# Nanobody mutations against a CAP domain-containing protein

The target was a CAP domain-containing protein, with the sequence: MWSCKLEAAAESHSQDMAANDYFSHTGPNGAGIEQRVDNQDYVWQAVGENIAAGHTSVSAMVGGWLESPGHCRHIMNDTFTEMGMAKAEDSESRYSTYWTQTLGNPR

The starting nanobody, numbered sequentially like the target, was: QVQLQESGGGLVQAGGSLRLSCAASGRTDSIRTMGWFRQAPGKEREFVAAILLSDGRTYDADSVKGRFAISRDNAKNTVYLQMNSLKPEDTAVYYCAASGLFLRTGRESFFDYWGQGTQVTVSS

All structures and binding outcomes were predicted by computer, and none was measured.

1. The first design carried Asp55Ser in CDR2, where the aspartate lay close to the like-charged Glu34 on a target helix. The mutation was predicted to be beneficial, and this design became the current lead. Ser55 hydrogen-bonded to Glu34, binder Leu52 came to rest against the same glutamate, and binder Arg104 no longer crowded target Arg107. Exchanging a repulsive charge for a hydrogen-bond donor probably explained the gain.

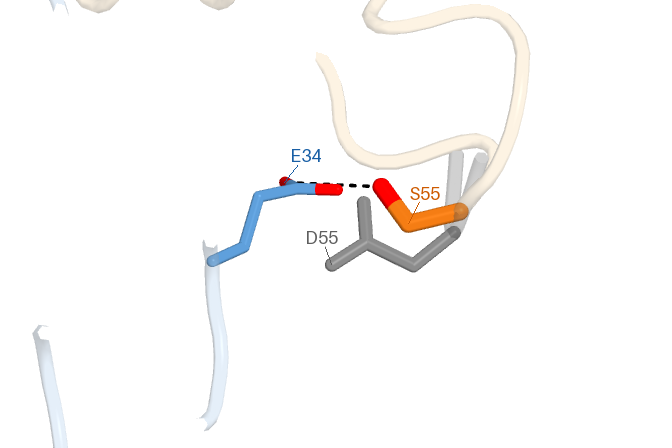
Asp55Ser beside target Glu34, with the old side chain in gray, the new one in orange and target residues in blue. The close-ups each come from a single predicted structure, whose polar contacts are dashed; only those that persist from model to model count as bonds in the text.

2. Leu103Gly removed a CDR3 side chain that lay against Ala46 in a target strand. Predicted binding was greatly reduced relative to the current lead, and no reliable complex could be modelled. Glycine presumably left the small nonpolar alanine uncovered and loosened a stretch of loop whose neighboring residues bonded to the target's backbone.

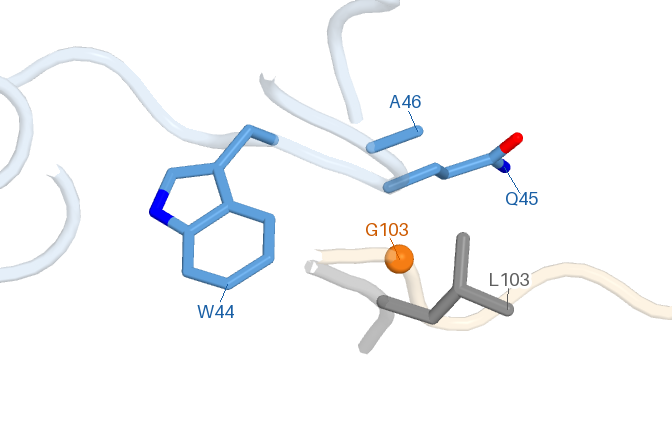
Leu103Gly with target Trp44, Gln45 and Ala46.

3. Arg104Thr changed a CDR3 residue that formed a salt bridge with target Asp38, leaned on Trp44, and used its backbone to hydrogen-bond with the Gln45 backbone and with target Arg107. The design was predicted to bind better and became the current lead. Threonine gave up the salt bridge but kept the other interactions, adding side-chain hydrogen bonds to the Trp44 backbone and target Arg107. Binder Phe110 lost a contact with target Asn105. The short-range hydrogen bonds may have compensated for the lost ion pair.

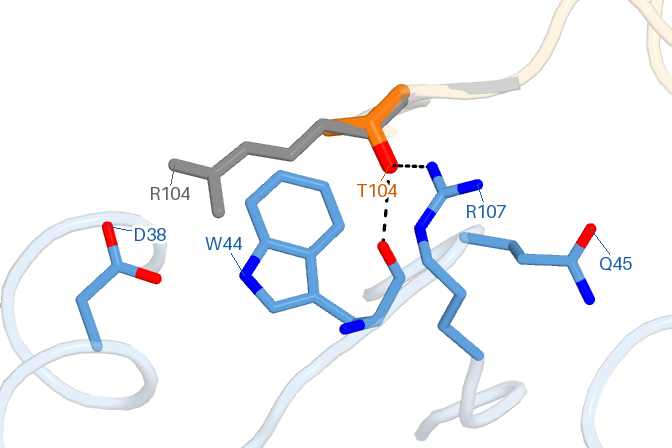
Arg104Thr with target Asp38, Trp44, Gln45 and Arg107.

4. Phe102Ile replaced a CDR3 ring nestled among target Ile33, Glu34, Trp44 and Val47, at a position whose backbone also hydrogen-bonded to that of Val47. The mutation was predicted to be strongly deleterious, leaving the binding mode uncertain. Although hydrophobic, the smaller, branched isoleucine probably could not fill the space between helix and strand as the flat ring did.

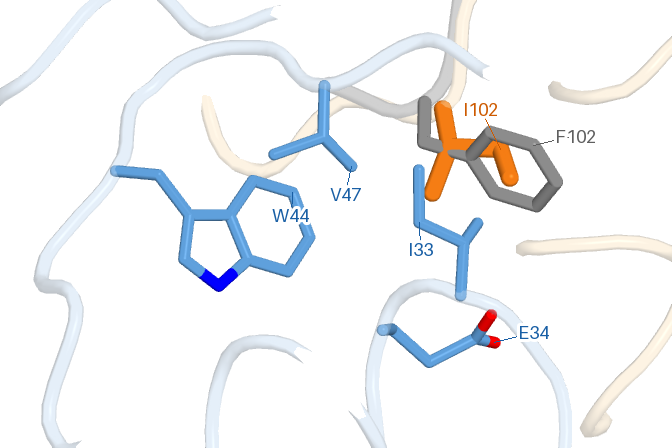
Phe102Ile with target Ile33, Glu34, Trp44 and Val47.

5. Leu101Ile altered the CDR3 residue resting on Thr79 and Phe80 in a target loop. Predicted binding was improved, and the mutation was carried into the current lead. Isoleucine touched the same residues, while binder Phe110 lost its contact with target Ala46, so the contacts did not explain the gain. Branching at the beta carbon may have favored an extended backbone next to Phe102.

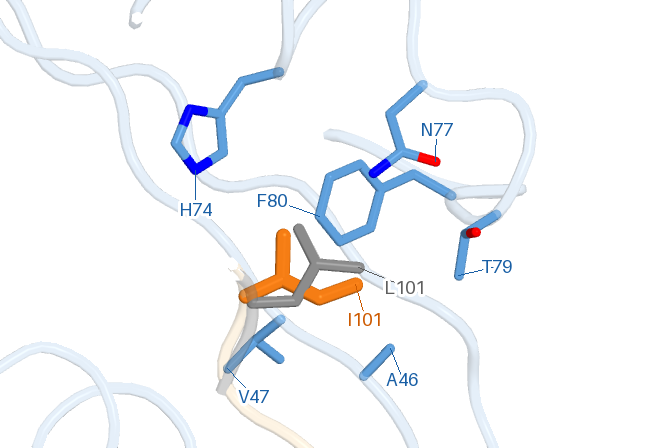
Leu101Ile with target Ala46, Val47, His74, Asn77, Thr79 and Phe80.

6. Thr105Asn changed a CDR3 side chain lying against target Gln45. This design was predicted to bind much worse than the current lead, and its placement on the target could not be trusted. Asparagine remained polar but lacked threonine's compact, beta-branched shape, which may have mattered for fitting against the glutamine or shaping the loop.

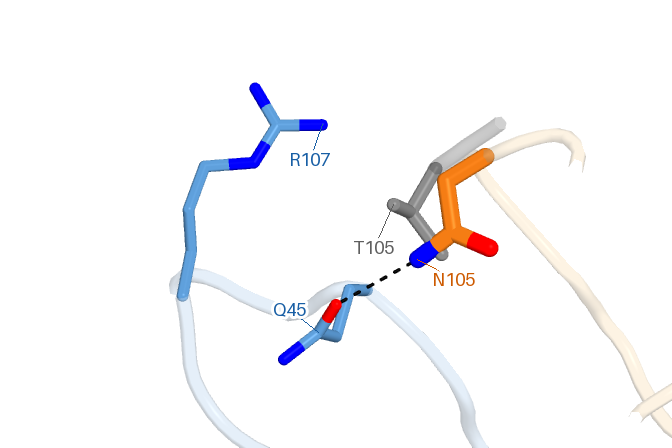
Thr105Asn with target Gln45 and Arg107.

7. Thr58Ser removed a methyl group from a CDR2 residue that had no persistent contact with the target. The mutation was predicted to be neutral, and the current lead was kept. Serine also stayed clear of the target, consistent with a position outside the binding surface.

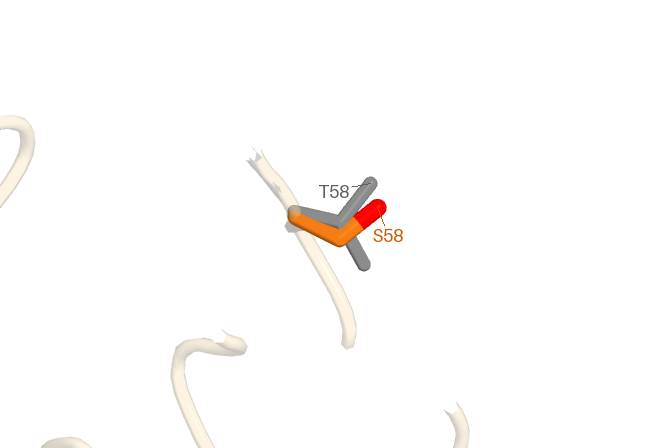
Thr58Ser, with no target residue near enough to be drawn.

8. Ser30Gly removed a CDR1 side chain that did not consistently reach the target. Predicted binding was essentially unchanged, and the mutation was not retained. Glycine made no lasting contact either, and any added flexibility apparently mattered little in this part of the loop.

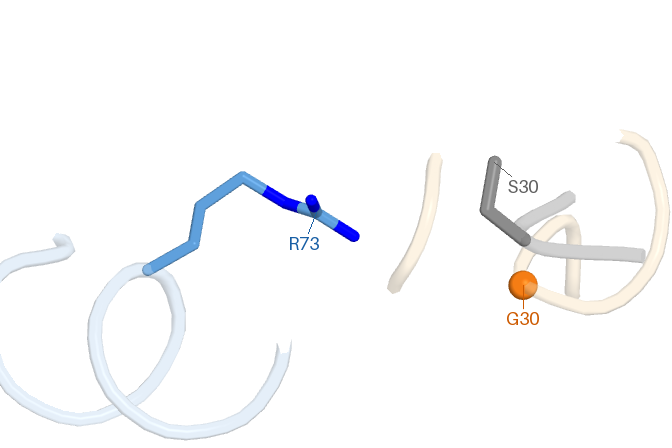
Binder Ser30Gly with target Arg73.

9. Leu52Tyr introduced an aromatic ring in CDR2, where leucine lay against target Glu34. The mutation was predicted to be severely deleterious, and no dependable bound arrangement emerged. The site probably required leucine's size and shape, leaving too little room for a long, rigid phenol despite its ability to hydrogen-bond.

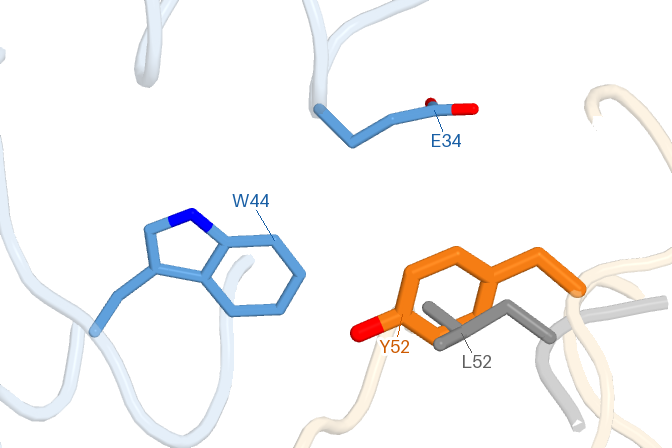
Leu52Tyr with target Glu34 and Trp44.

10. Arg57Lys kept the positive charge of a CDR2 residue that formed a salt bridge with Asp38 on the target helix. The design was predicted to bind worse than the current lead. Lysine made no stable contact with the target, and binder Leu52 lost its contact with Glu34. Charge alone seemed insufficient, probably because arginine's longer reach and broad guanidinium group were needed to engage the aspartate.

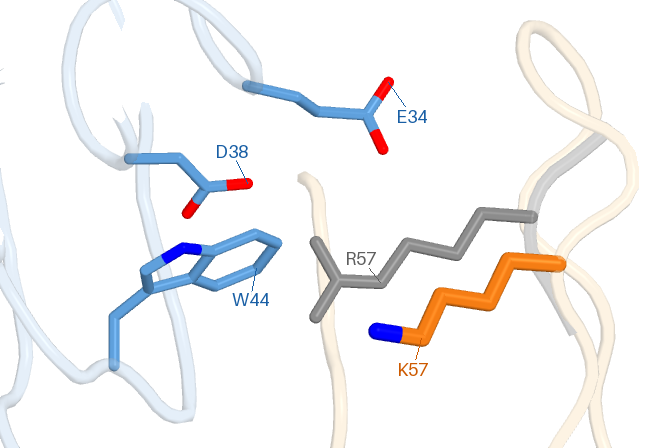
Arg57Lys with target Glu34, Asp38 and Trp44.

11. Phe110Asp placed an acid in CDR3, where the phenyl ring had rested on target Thr79. Predicted binding was sharply reduced. Aspartate still touched Thr79 and hydrogen-bonded to it, but the interface rearranged. Binder Ile101 met target His74, binder Arg107 hydrogen-bonded to the target's Asn77 backbone, and the binder's Ser109 backbone bonded to target Arg73. Meanwhile, the backbone of binder Thr104 lost its bond to target Arg107. The new contacts probably could not make up for losing a large nonpolar side chain that helped seat the loop.

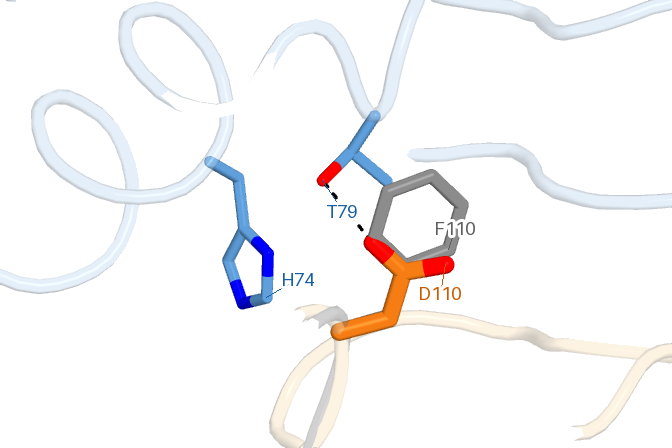
Phe110Asp with target His74 and Thr79, the old binder being superimposed on the new pose.

12. Thr104Arg restored the original residue in place of a threonine that touched target Trp44 and hydrogen-bonded to target Arg107 and the backbones of Trp44 and Gln45. The mutation was predicted to be neutral, so the current lead kept threonine. Arginine regained the Asp38 salt bridge and preserved the Trp44 contact and Gln45 backbone bond, but lost the other hydrogen bonds. Binder Phe110 again touched target Ala46. The two side chains seemed to offer comparable solutions, and threonine's earlier advantage may have depended on the background, which now included Ile101.

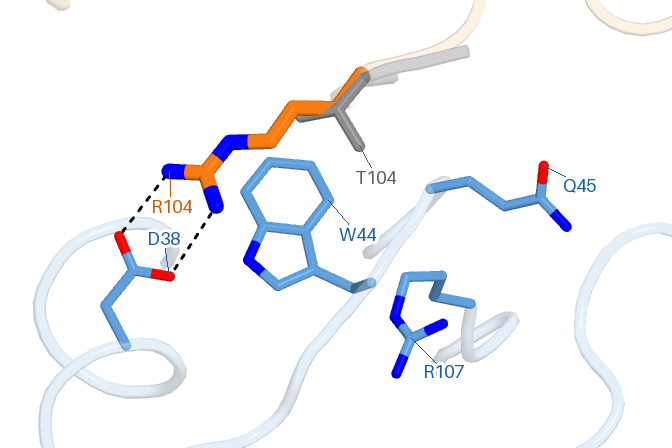
Thr104Arg with target Asp38, Trp44, Gln45 and Arg107.

13. Ser55Gly removed the CDR2 hydroxyl that hydrogen-bonded to target Glu34. The mutation was predicted to be deleterious and was not kept. Glycine had no sustained contact with the target. Together with the first design, this suggested that serine contributed through its own hydrogen bond, beyond merely removing aspartate's charge.

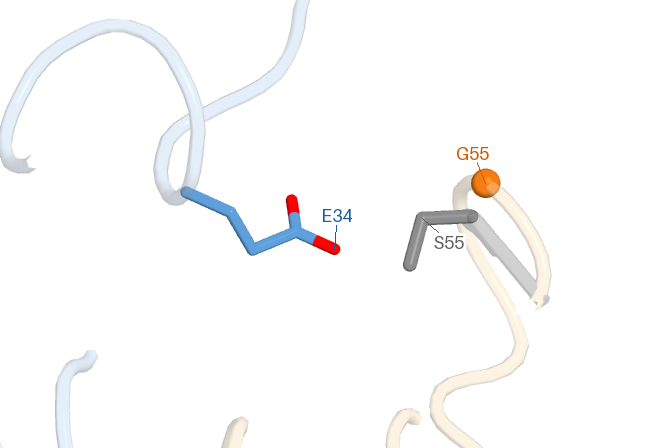
Ser55Gly with target Glu34.

14. Arg27Gln removed a positive charge from CDR1, at a position without a regular target contact. The design was predicted to bind about as well as the current lead, which stayed in place. Glutamine formed no regular contact either, and the charge at this peripheral site appeared to matter little.

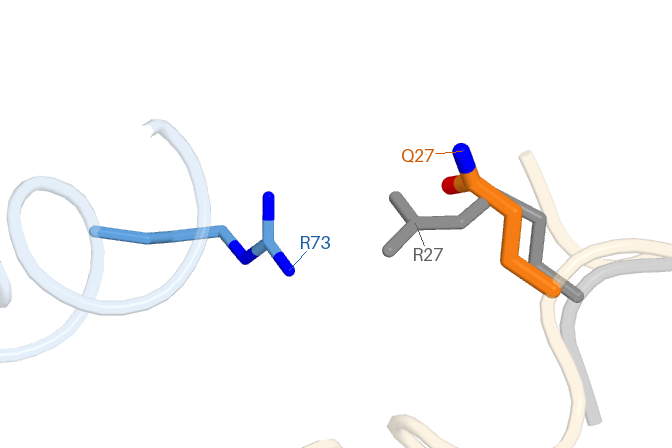
Arg27Gln with target Arg73.

15. Ser54Phe put a large nonpolar side chain in CDR2, where serine hydrogen-bonded to target Glu34. The design was predicted to bind better and became the current lead. The ring lay across Thr26, Ala31 and Gly32 in a target loop. Their small side chains, or lack of one, probably left an accessible surface whose burial outweighed the lost hydrogen bond, particularly with binder Ser55 still engaging Glu34.

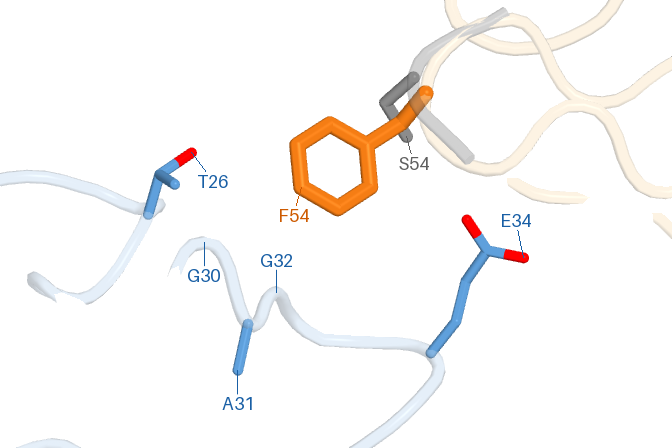
Ser54Phe with target Thr26, Gly30, Ala31, Gly32 and Glu34.

16. Thr105Val exchanged a hydroxyl for a methyl group on the CDR3 residue touching target Gln45. Predicted binding was reduced, and the current lead was retained. Valine kept the contact, while binder Arg57 now lay near the like-charged target Arg107. That repulsion may have contributed, as may the loss of a hydroxyl that had hydrogen-bonded to Gln45 in the starting complex. Considered alongside the asparagine design, this suggested that both shape and polarity mattered.

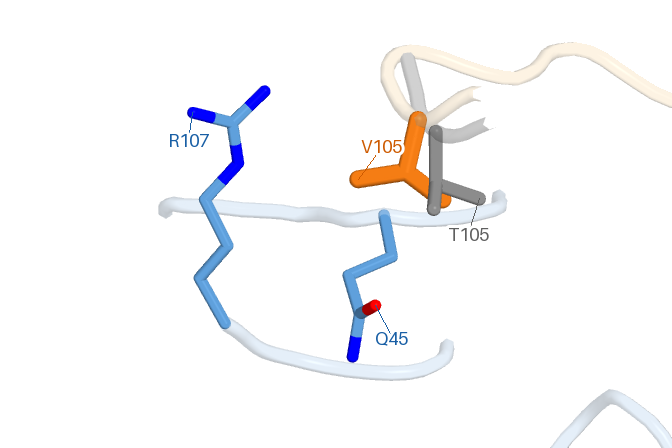
Thr105Val with target Gln45 and Arg107.

17. Leu52Pro replaced the CDR2 leucine that rested against target Glu34. The design was predicted to bind far worse, and no credible complex was obtained. Proline shortened the side chain, removed a backbone hydrogen-bond donor and restricted the backbone, so it may have distorted the loop bearing Phe54 and Ser55. As with tyrosine, a departure from leucine's shape seemed poorly tolerated.

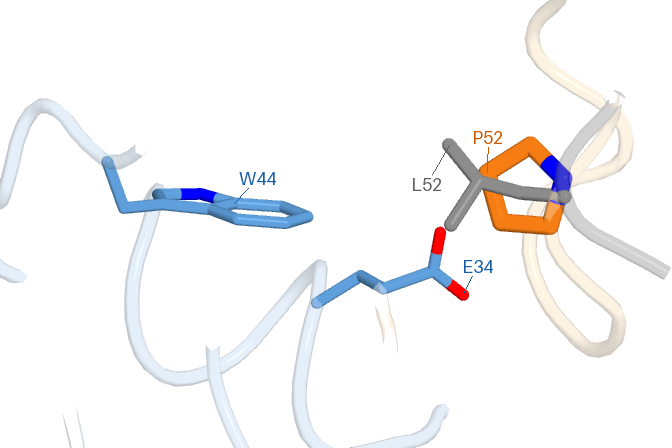
Leu52Pro with target Glu34 and Trp44.

18. Arg107Tyr changed a binder CDR3 residue that only grazed target Gln45. The mutation was predicted to be strongly deleterious and was not adopted. Tyrosine made similarly marginal contact with Gln45, so the direct interactions did not account for the loss. The arginine may have supported the loop's conformation or supplied a useful charge.

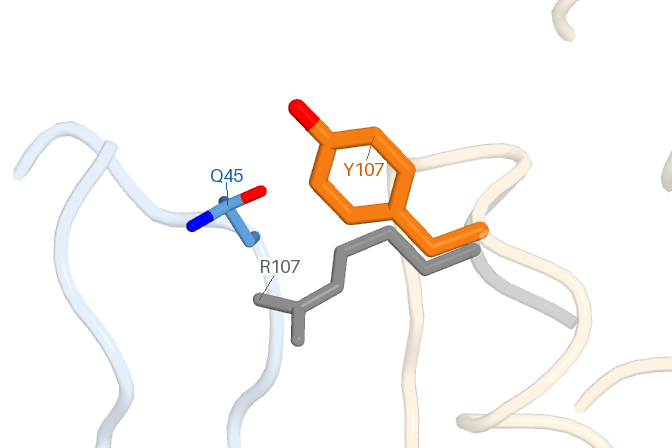
Binder Arg107Tyr with target Gln45.

The best design overall was design 15, which carried Ser54Phe/Asp55Ser/Leu101Ile/Arg104Thr. It was predicted to bind far better than the starting nanobody, and its interface was modelled with confidence.

Its sequence was: QVQLQESGGGLVQAGGSLRLSCAASGRTDSIRTMGWFRQAPGKEREFVAAILLFSGRTYDADSVKGRFAISRDNAKNTVYLQMNSLKPEDTAVYYCAASGIFLTTGRESFFDYWGQGTQVTVSS

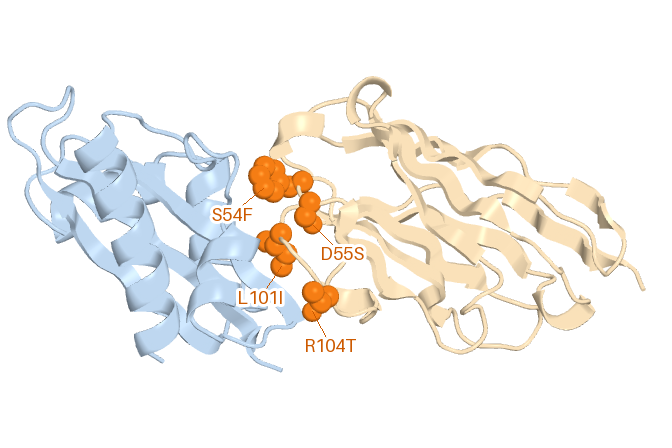
The final complex, with the target in pale blue, the binder in pale orange and the side chains that differ from the start as orange spheres.

Against this target, the predictions favored a CDR3 that bonded backbone to backbone with the strand at Gln45 and Val47 and covered the surrounding surface with closely fitting side chains. The preferred binder residues were isoleucine at 101 against target Thr79 and Phe80, phenylalanine at 102 among Ile33, Glu34, Trp44 and Val47, and leucine at 103 over Ala46. Position 104 accepted threonine or arginine, both of which touched Trp44 and kept the Gln45 backbone bond. Position 105 favored threonine's branched, polar side chain beside Gln45, and position 110 favored phenylalanine, which finally lay against Gln45 and Thr79.

In CDR2, the predictions favored leucine at 52 and a small hydrogen-bond donor at 55, both facing target Glu34, with an aromatic ring at 54 over Thr26, Ala31 and Gly32. Arginine was preferred to lysine at 57, although its salt bridge with target Asp38 was not evident in the final model. Binder positions 27, 30 and 58 tolerated the mutations tried, even though Arg27 lay near the like-charged target Arg73 in the final complex.

The predictions disfavored an acid at binder position 55 or 110, glycine at 55 or 103, tyrosine or proline at 52, isoleucine at 102, and asparagine or valine at 105. They also favored keeping binder Arg107 over tyrosine, despite how little of the target it touched.